# Nanobody design against a DUF6572 domain-containing protein

The starting design was a 117-residue nanobody (VHH) set against a helical face and nearby loops of a DUF6572 domain-containing protein from Hyphomicrobiales. All structures and outcomes here were computed by structure prediction, and no binding was measured.

Target sequence, possibly a single domain of the protein: MSLSDFTSIDLITRLPGVSSRVGLVIYDNGDIADDAERESALRRKLSAYLLFVVSGQFAKAYPSVADCELSAEVVCATPPTEAMKQMEAVHAPGIPDFVLPVNVTEDAAFRARFGLSDRRPLPR

Starting nanobody: QVQLQESGGGLVQPGGSLRLSCAASGSISSNYHMGWYRQAPGKQREPVAISLSETNAIYAEPVKGRFTISRDNAQNKVYLQMNSLKPEDTAVYYCWLFDFDLQTQSWGQGTQVTVSS

Predicted structure:
Amino acid sequence: MSLSDFTSIDLITRLPGVSSRVGLVIYDNGDIADDAERESALRRKLSAYLLFVVSGQFAKAYPSVADCELSAEVVCATPPTEAMKQMEAVHAPGIPDFVLPVNVTEDAAFRARFGLSDRRPLPR
Amino acid sequence: QVQLQESGGGLVQPGGSLRLSCAASGSISSNYHMGWYRQAPGKQREPVAISLSETNAIYAEPVKGRFTISRDNAQNKVYLQMNSLKPEDTAVYYCWLFDFDLQTQSWGQGTQVTVSS
Repeated sequence: MSLSDFTSIDLITRLPGVSSRVGLVIYDNGDIADDAERESALRRKLSAYLLFVVSGQFAKAYPSVADCELSAEVVCATPPTEAMKQMEAVHAPGIPDFVLPVNVTEDAAFRARFGLSDRRPLPR
Repeated sequence: QVQLQESGGGLVQPGGSLRLSCAASGSISSNYHMGWYRQAPGKQREPVAISLSETNAIYAEPVKGRFTISRDNAQNKVYLQMNSLKPEDTAVYYCWLFDFDLQTQSWGQGTQVTVSS
């Protein structure tokens, strides 16, 4: 899916491991060639994901995972920029104790790490 | 620098309506979210309604169906129509803007909304 589509969550998936963790996935399909535009679009989509969580809409839509620890998982079809690699969290404005961790990875590494054996199609 | 000016707060009875306005001025790109947070006494500030674009918004669950945000990109304004107001909507309402190209965050000074008999 494109970074410019900031109005929905691209994928919600459980992350394998010892804790109850859920990834809010952002697919970066590589359609934005300019680094500054790509980075700005990612920040905007991360902000939309954060607002979806802190508004209570996430918990309403996905009650079975509402109490899980959340992260934003940015999955890139093309190599991320250095600025993207250094994004480690987004902070909720006005809510000092809420932080959404951010992990930026390339698509193949993400699928290998998280046990996604069936290929999910890249969004058009 | 972006300056945000709110208006439209006040005292209203339960079941009443208010319309909040916020105007942004200063250096603003076309790539921003703008909307409203609120803070009741003794509580954390929380999002109320955030315009993501002229056609898309996120609403806090307690206000969904009662509040409507609208956005005028030509004037860099947002409006919050608050219907069916309840005492639990009593708070200071803050206009908020984040510009993703400039990476700037701005808050208004707040406007008091009081819903009481």

Numbering is sequential along each chain and follows no antibody scheme. The binder's CDR1 and CDR3 loops gathered around target Ser40, Arg43, Arg44, Ser47 and Ala48, while CDR2 reached target Phe6, Thr7, Arg44, Leu51 and Gln57. The framework also took part, notably at target Pro93 and Gly94. Each trial was made from, and compared with, the best design so far, called the reference.

## 1. p.Tyr32Phe + p.Asp101Tyr + p.Gln103Leu

With p.Tyr32Phe in CDR1 and p.Asp101Tyr + p.Gln103Leu in CDR3, computed binding went down sharply. In the reference, the backbone of binder Tyr32 hydrogen-bonded to target Arg44, while binder Asp101 and Gln103 bonded to target Ser40 and Arg43, respectively. The variant could not be placed reliably. Losing the polar CDR3 side chains may have hurt, but no mutation was isolated.

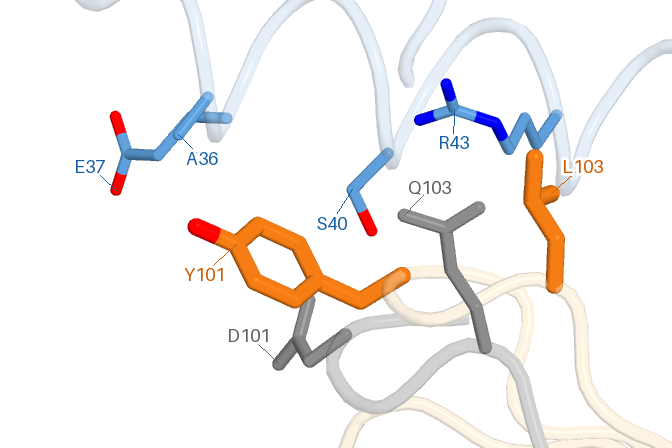
Binder p.Asp101Tyr + p.Gln103Leu laid onto the reference pose near target Ala36, Glu37, Ser40 and Arg43, with old side chains gray, new ones orange and target residues blue. Throughout, dashed lines are the polar contacts of just the one model drawn; some don't hold up in repeat predictions, and the text doesn't count them.

## 2. p.Ser53Thr

The CDR2 mutation p.Ser53Thr sent computed binding far down. Binder Ser53 had only grazed target Phe6, yet with threonine the complex had no dependable arrangement. So faint a contact does not explain the loss, though a branched side chain might have disturbed the loop's shape.

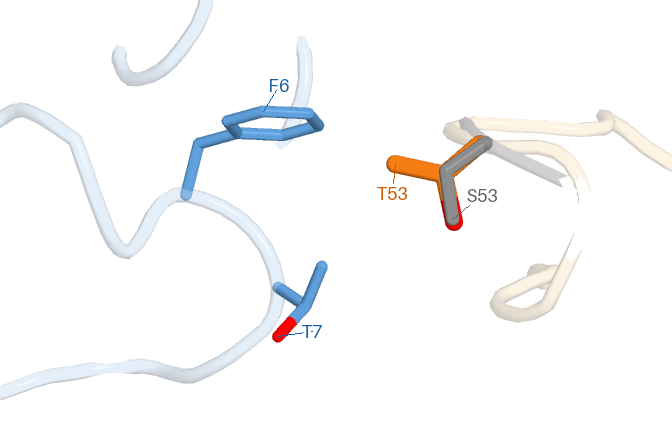
Binder p.Ser53Thr beside target Phe6 and Thr7.

## 3. p.Asn31Ala

Computed binding went down with p.Asn31Ala in CDR1. Binder Asn31 had hydrogen-bonded to target Ser40 and Arg44 and rested against the arginine, whereas alanine, lacking the amide, kept no stable contact. Binder His33 also lost its hold on target Arg44 and its packing against Ser47. New contacts, from binder His33 and Trp96 to target Leu51 and from binder Phe98 to target Ser47, apparently did not compensate.

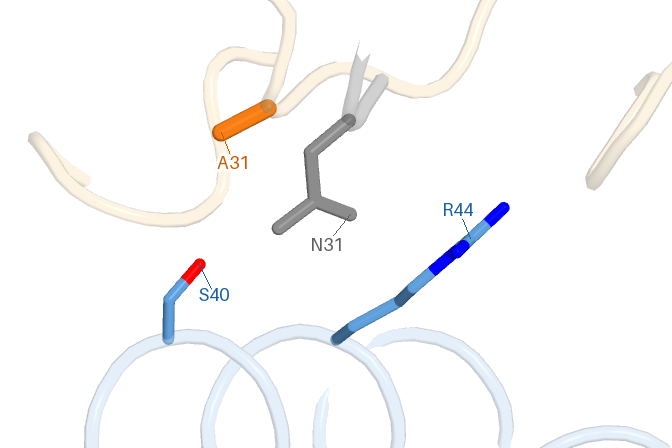
Binder p.Asn31Ala with target Ser40 and Arg44.

## 4. p.Asn31Glu

At the same position, p.Asn31Glu brought computed binding down steeply. No trustworthy pose emerged in place of the one in which asparagine bonded to target Ser40 and Arg44. Glutamate can pair with arginine, but it is longer than asparagine and its charged side chain cannot donate a hydrogen bond, so geometry may have mattered more than charge.

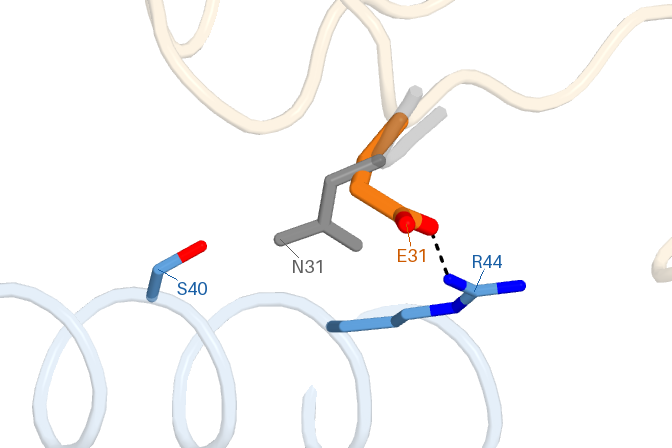
Target Ser40 and Arg44 next to binder p.Asn31Glu.

## 5. p.Asn31Thr + p.Tyr32His + p.Tyr59Arg

Combining p.Asn31Thr + p.Tyr32His in CDR1 with p.Tyr59Arg in CDR2 took computed binding far down. Neither new CDR1 residue stayed in contact with the target, and binder His33 again let go of target Arg44. Binder Arg59 kept the backbone hydrogen bond to target Gln57, a kind of bond that needs no particular side chain. The loosened CDR1 therefore seems the likelier cause, despite added CDR3 packing at target Ser40 and Pro93.

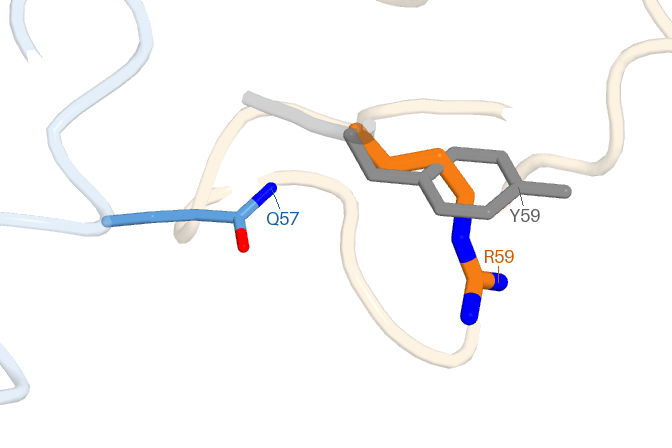
Binder p.Tyr59Arg beside target Gln57.

## 6. p.His33Val

Computed binding dropped heavily with p.His33Val in CDR1. Binder His33 had hydrogen-bonded to target Arg44 and Ser47 and lain against both of them and Ala48. The valine variant had no reliable placement. A short, branched side chain probably could not cover the stretch of helix that the ring had spanned.

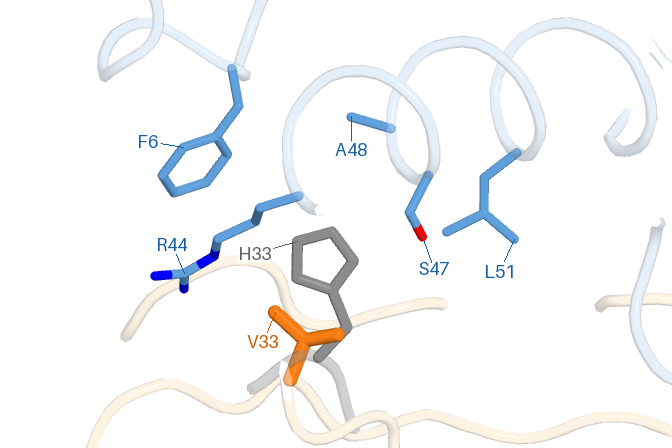
Binder p.His33Val laid onto the reference pose among target Phe6, Arg44, Ser47, Ala48 and Leu51.

## 7. p.His33Lys

After p.His33Lys, computed binding went down by a wide margin. The pose became uncertain, so nothing could be identified as replacing the histidine's contacts. Lysine has the reach that valine lacks, but it offers no flat face and would bring a positive charge close to target Arg44. Either feature could have been costly.

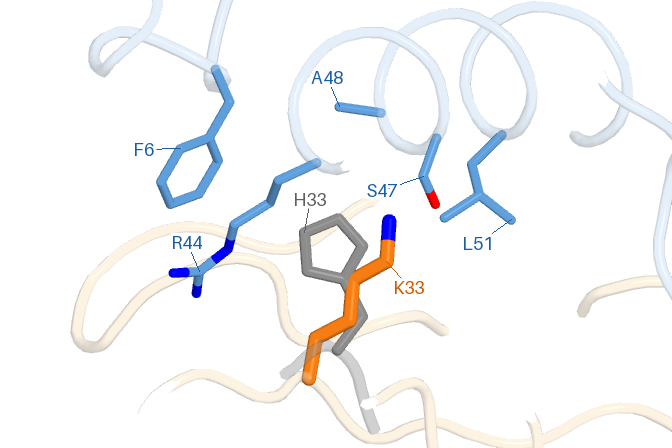
Binder p.His33Lys overlaid on the reference pose, with target Phe6, Arg44, Ser47, Ala48 and Leu51.

## 8. p.Gln105Glu

The CDR3 mutation p.Gln105Glu left computed binding about level and was not kept. Glutamine and glutamate alike only brushed target Pro93. A side chain of similar shape at the edge of the interface could evidently take on a charge with little consequence.

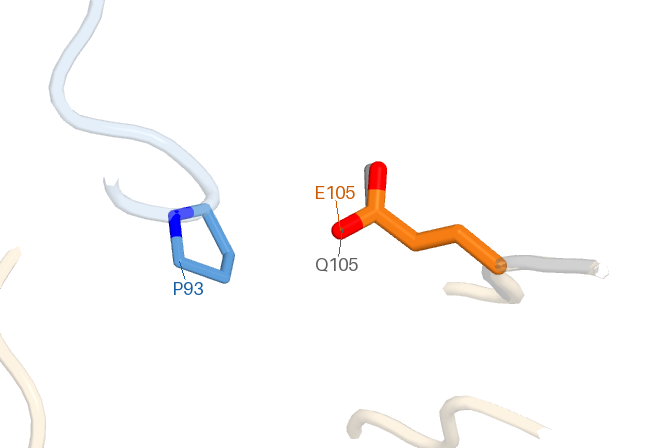
Binder p.Gln105Glu near target Pro93.

## 9. p.Asp101Glu

Lengthening a CDR3 side chain through p.Asp101Glu drove computed binding far down. Binder Glu101 kept the hydrogen bond to target Ser40 and added packing there, and other binder residues gained contact with target Ser47 and Leu51. However, binder Asn31 lost its contacts with target Ser40 and Arg44. The extra methylene may have displaced CDR1 from a spot the two loops shared.

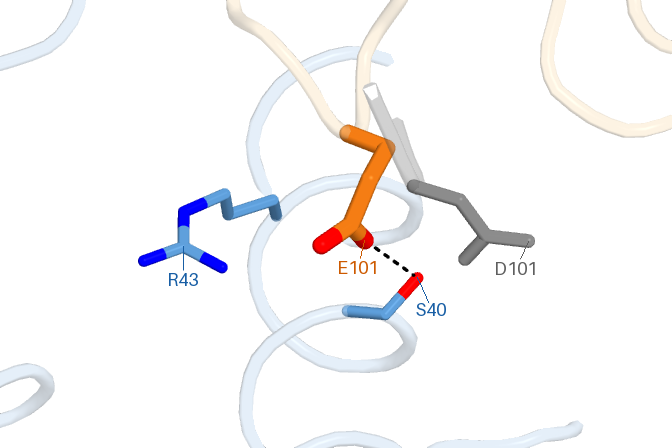
Binder p.Asp101Glu with target Ser40 and Arg43.

## 10. p.His33Lys + p.Ile58Gln + p.Phe100Leu

Computed binding went down markedly when p.His33Lys + p.Ile58Gln + p.Phe100Leu changed all three CDRs. Binder Ile58 had leaned on target Leu51, and binder Phe100 had covered target Arg43, Arg44 and Ser47. The variant gave no credible pose. Since p.His33Lys alone had already caused a large fall, this trial said little about the other two mutations.

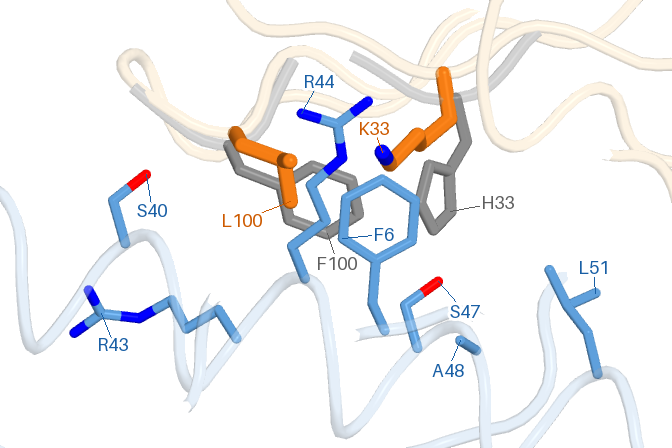
Binder p.His33Lys + p.Phe100Leu laid onto the reference pose, with target Phe6, Ser40, Arg43, Arg44, Ser47, Ala48 and Leu51.

## 11. p.Tyr32Ile + p.Ile50Leu + p.Tyr59Trp

A large fall in computed binding followed p.Tyr32Ile in CDR1 together with p.Ile50Leu + p.Tyr59Trp in CDR2. The binder's Tyr32 and Tyr59 had made backbone hydrogen bonds to target Arg44 and Gln57, respectively, and its Ile50 had touched target Leu51. The new shapes may have shifted the loops, but without a reliable pose the cause remained unclear.

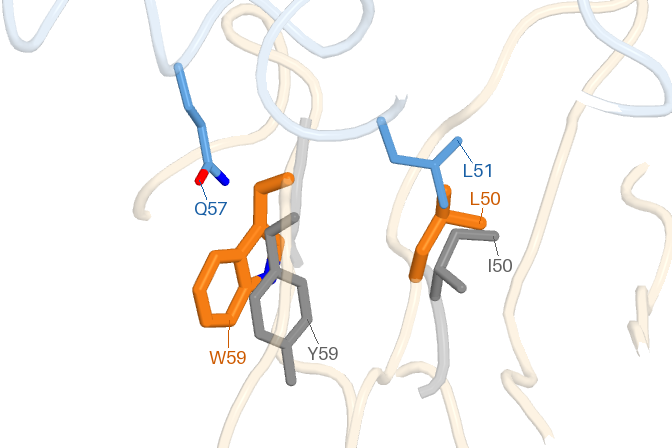
Binder p.Ile50Leu + p.Tyr59Trp near target Leu51 and Gln57.

## 12. p.His33Phe

With p.His33Phe in CDR1, computed binding went up, and the variant became the reference. Phenylalanine gave up the histidine's hydrogen bonds but still lay against target Arg44, Ser47 and Ala48, and it also reached target Phe6 and Leu51. Given the valine and lysine results, this partly hydrophobic site seemed to favor a broad, flat ring.

Elsewhere, binder framework Gln44 gained a hydrogen bond to target Asp97, and binder Leu52 lost contact with target Phe6 and Arg44. Binder Arg71 was no longer close to target Arg44, which may have eased charge repulsion.

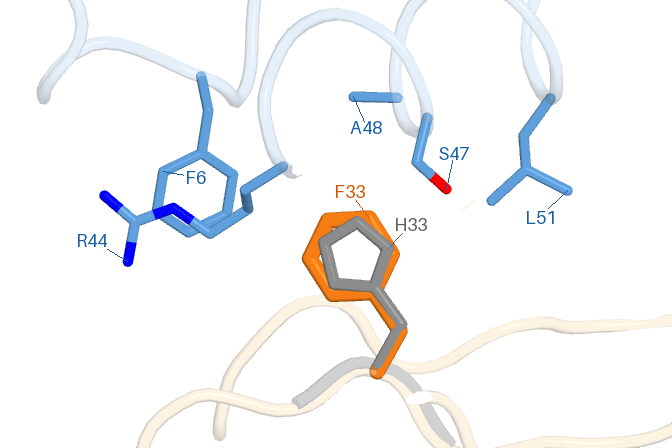
Binder p.His33Phe among target Phe6, Arg44, Ser47, Ala48 and Leu51.

## 13. p.Asn56Thr

Against the new reference, p.Asn56Thr in CDR2 left computed binding essentially unchanged, and it was not carried forward. Threonine sat against target Thr7 as asparagine had, suggesting that this contact did not need the amide.

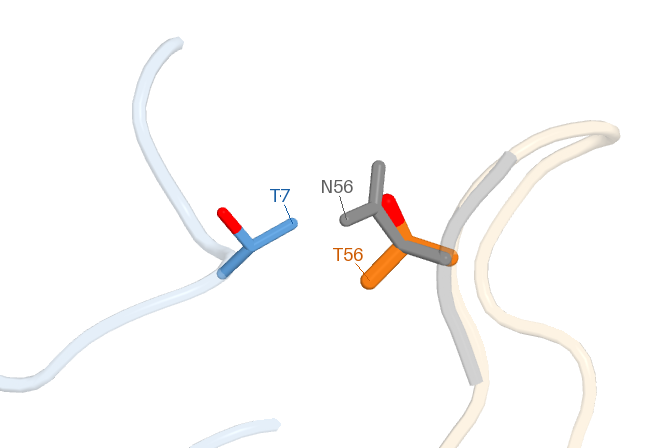
Binder p.Asn56Thr beside target Thr7.

## 14. p.Ser29Thr + p.Asn56Ser + p.Phe98Glu

Computed binding rose with p.Ser29Thr + p.Asn56Ser + p.Phe98Glu, one mutation in each CDR, and all three joined p.His33Phe in the reference. Binder position 29 had no lasting target contact before or after, and binder Ser56 stayed against target Thr7. Binder Phe98 had not engaged the target consistently, but Glu98 hydrogen-bonded to target Ser47. Binder Asn31 meanwhile lost its packing against target Arg44.

A carboxylate is a good acceptor for a serine hydroxyl, and it may have replaced the partner that target Ser47 lost with p.His33Phe. None of the three mutations was tested alone, so the gain belongs to the set.

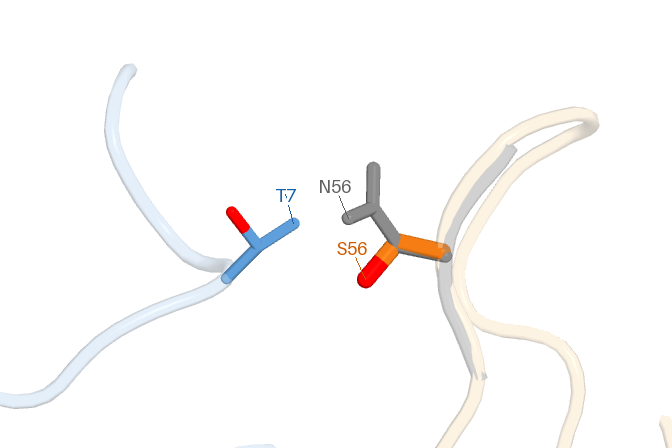
Target Thr7 next to binder p.Asn56Ser.

## 15. p.Phe100Tyr

Adding a hydroxyl in CDR3 with p.Phe100Tyr brought computed binding down. The ring still lay along target Arg43 and Arg44, but its packing against target Ser47 and the backbone hydrogen bond to target Ser40 were gone. Accommodating the polar tip may have shifted the whole residue. A new contact between binder Pro47 and target Ser55 did not appear to offset this.

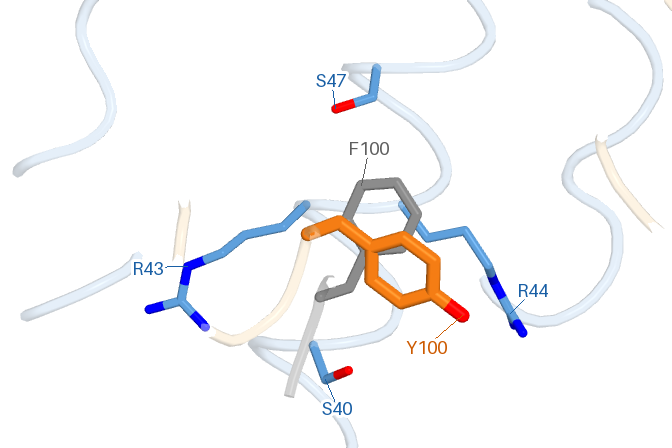
Binder p.Phe100Tyr with target Ser40, Arg43, Arg44 and Ser47.

## 16. p.Leu52Trp + p.Tyr59Arg + p.Asp101Thr

Together, p.Leu52Trp + p.Tyr59Arg in CDR2 and p.Asp101Thr in CDR3 pushed computed binding far down. Where binder Leu52 had touched target Thr7, the bulkier tryptophan met target Phe6 and made a backbone hydrogen bond to target Arg44. However, binder positions 59 and 101 lost their respective hydrogen bonds to target Gln57 and Ser40, and binder Glu98 lost its bond to target Ser47. These polar losses plausibly outweighed the gains, though no single mutation can be blamed.

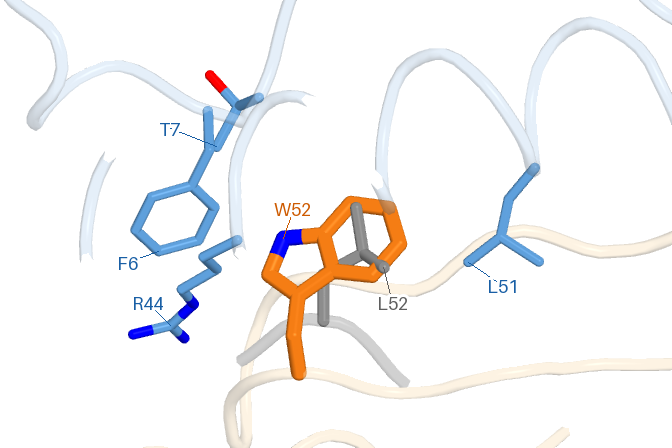
Binder p.Leu52Trp near target Phe6, Thr7, Arg44 and Leu51.

## 17. p.Ile58Val

Computed binding held roughly steady with p.Ile58Val in CDR2, and the reference kept isoleucine. Valine, one carbon smaller but still branched and hydrophobic, maintained the contact with target Leu51, which probably explains the tolerance.

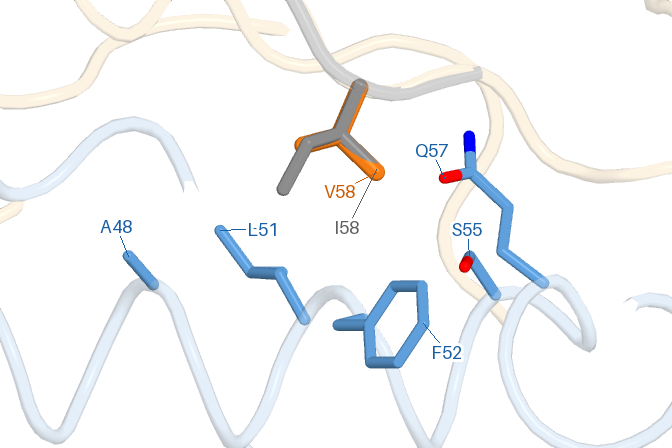
Binder p.Ile58Val with target Ala48, Leu51, Phe52, Ser55 and Gln57.

## The resulting design

The best design overall was that of trial 14, carrying p.Ser29Thr + p.His33Phe + p.Asn56Ser + p.Phe98Glu. Its computed binding was far above that of the start, and its interface was predicted with confidence.

Final nanobody: QVQLQESGGGLVQPGGSLRLSCAASGSITSNYFMGWYRQAPGKQREPVAISLSETSAIYAEPVKGRFTISRDNAQNKVYLQMNSLKPEDTAVYYCWLEDFDLQTQSWGQGTQVTVSS

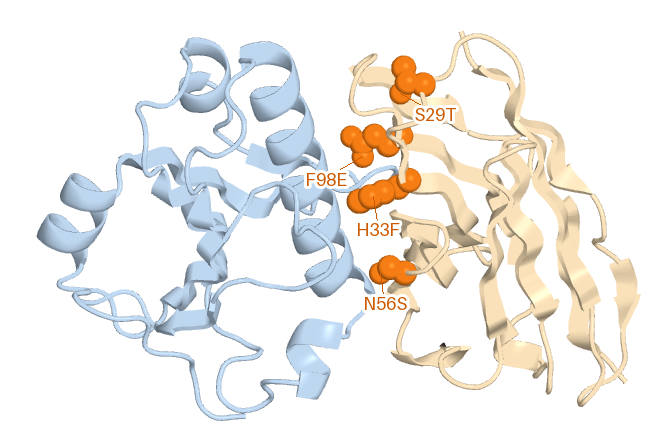
The whole final complex, with the target pale blue, the binder pale orange and side chains that differ from the start as orange spheres.

## What this target wants from a binder

The predictions favored aromatic rings against the target helix from Arg43 to Leu51, surrounded by closely fitted polar groups. Phenylalanine was the best residue tried at binder position 33, where it also reached target Phe6, and it outperformed tyrosine at binder position 100. The short polar side chains of binder Asn31 and Asp101 suited target Arg44 and Ser40. Binder Glu98 gave target Ser47 a hydrogen-bond partner, although its benefit was seen only in combination.

The binder's hydrophobic Ile50 and Ile58 covered target Leu51, and its Tyr37, Trp96 and Trp107 surrounded target Pro93, though these three aromatics were never varied. Modest changes at binder positions 56, 58 and 105 made little predicted difference.

On the binder, the predictions argued against valine or lysine at 33, alanine or glutamate at 31, and even small additions at 53, 100 and 101. A methyl, a hydroxyl or a methylene, respectively, was enough at those positions to bring computed binding down.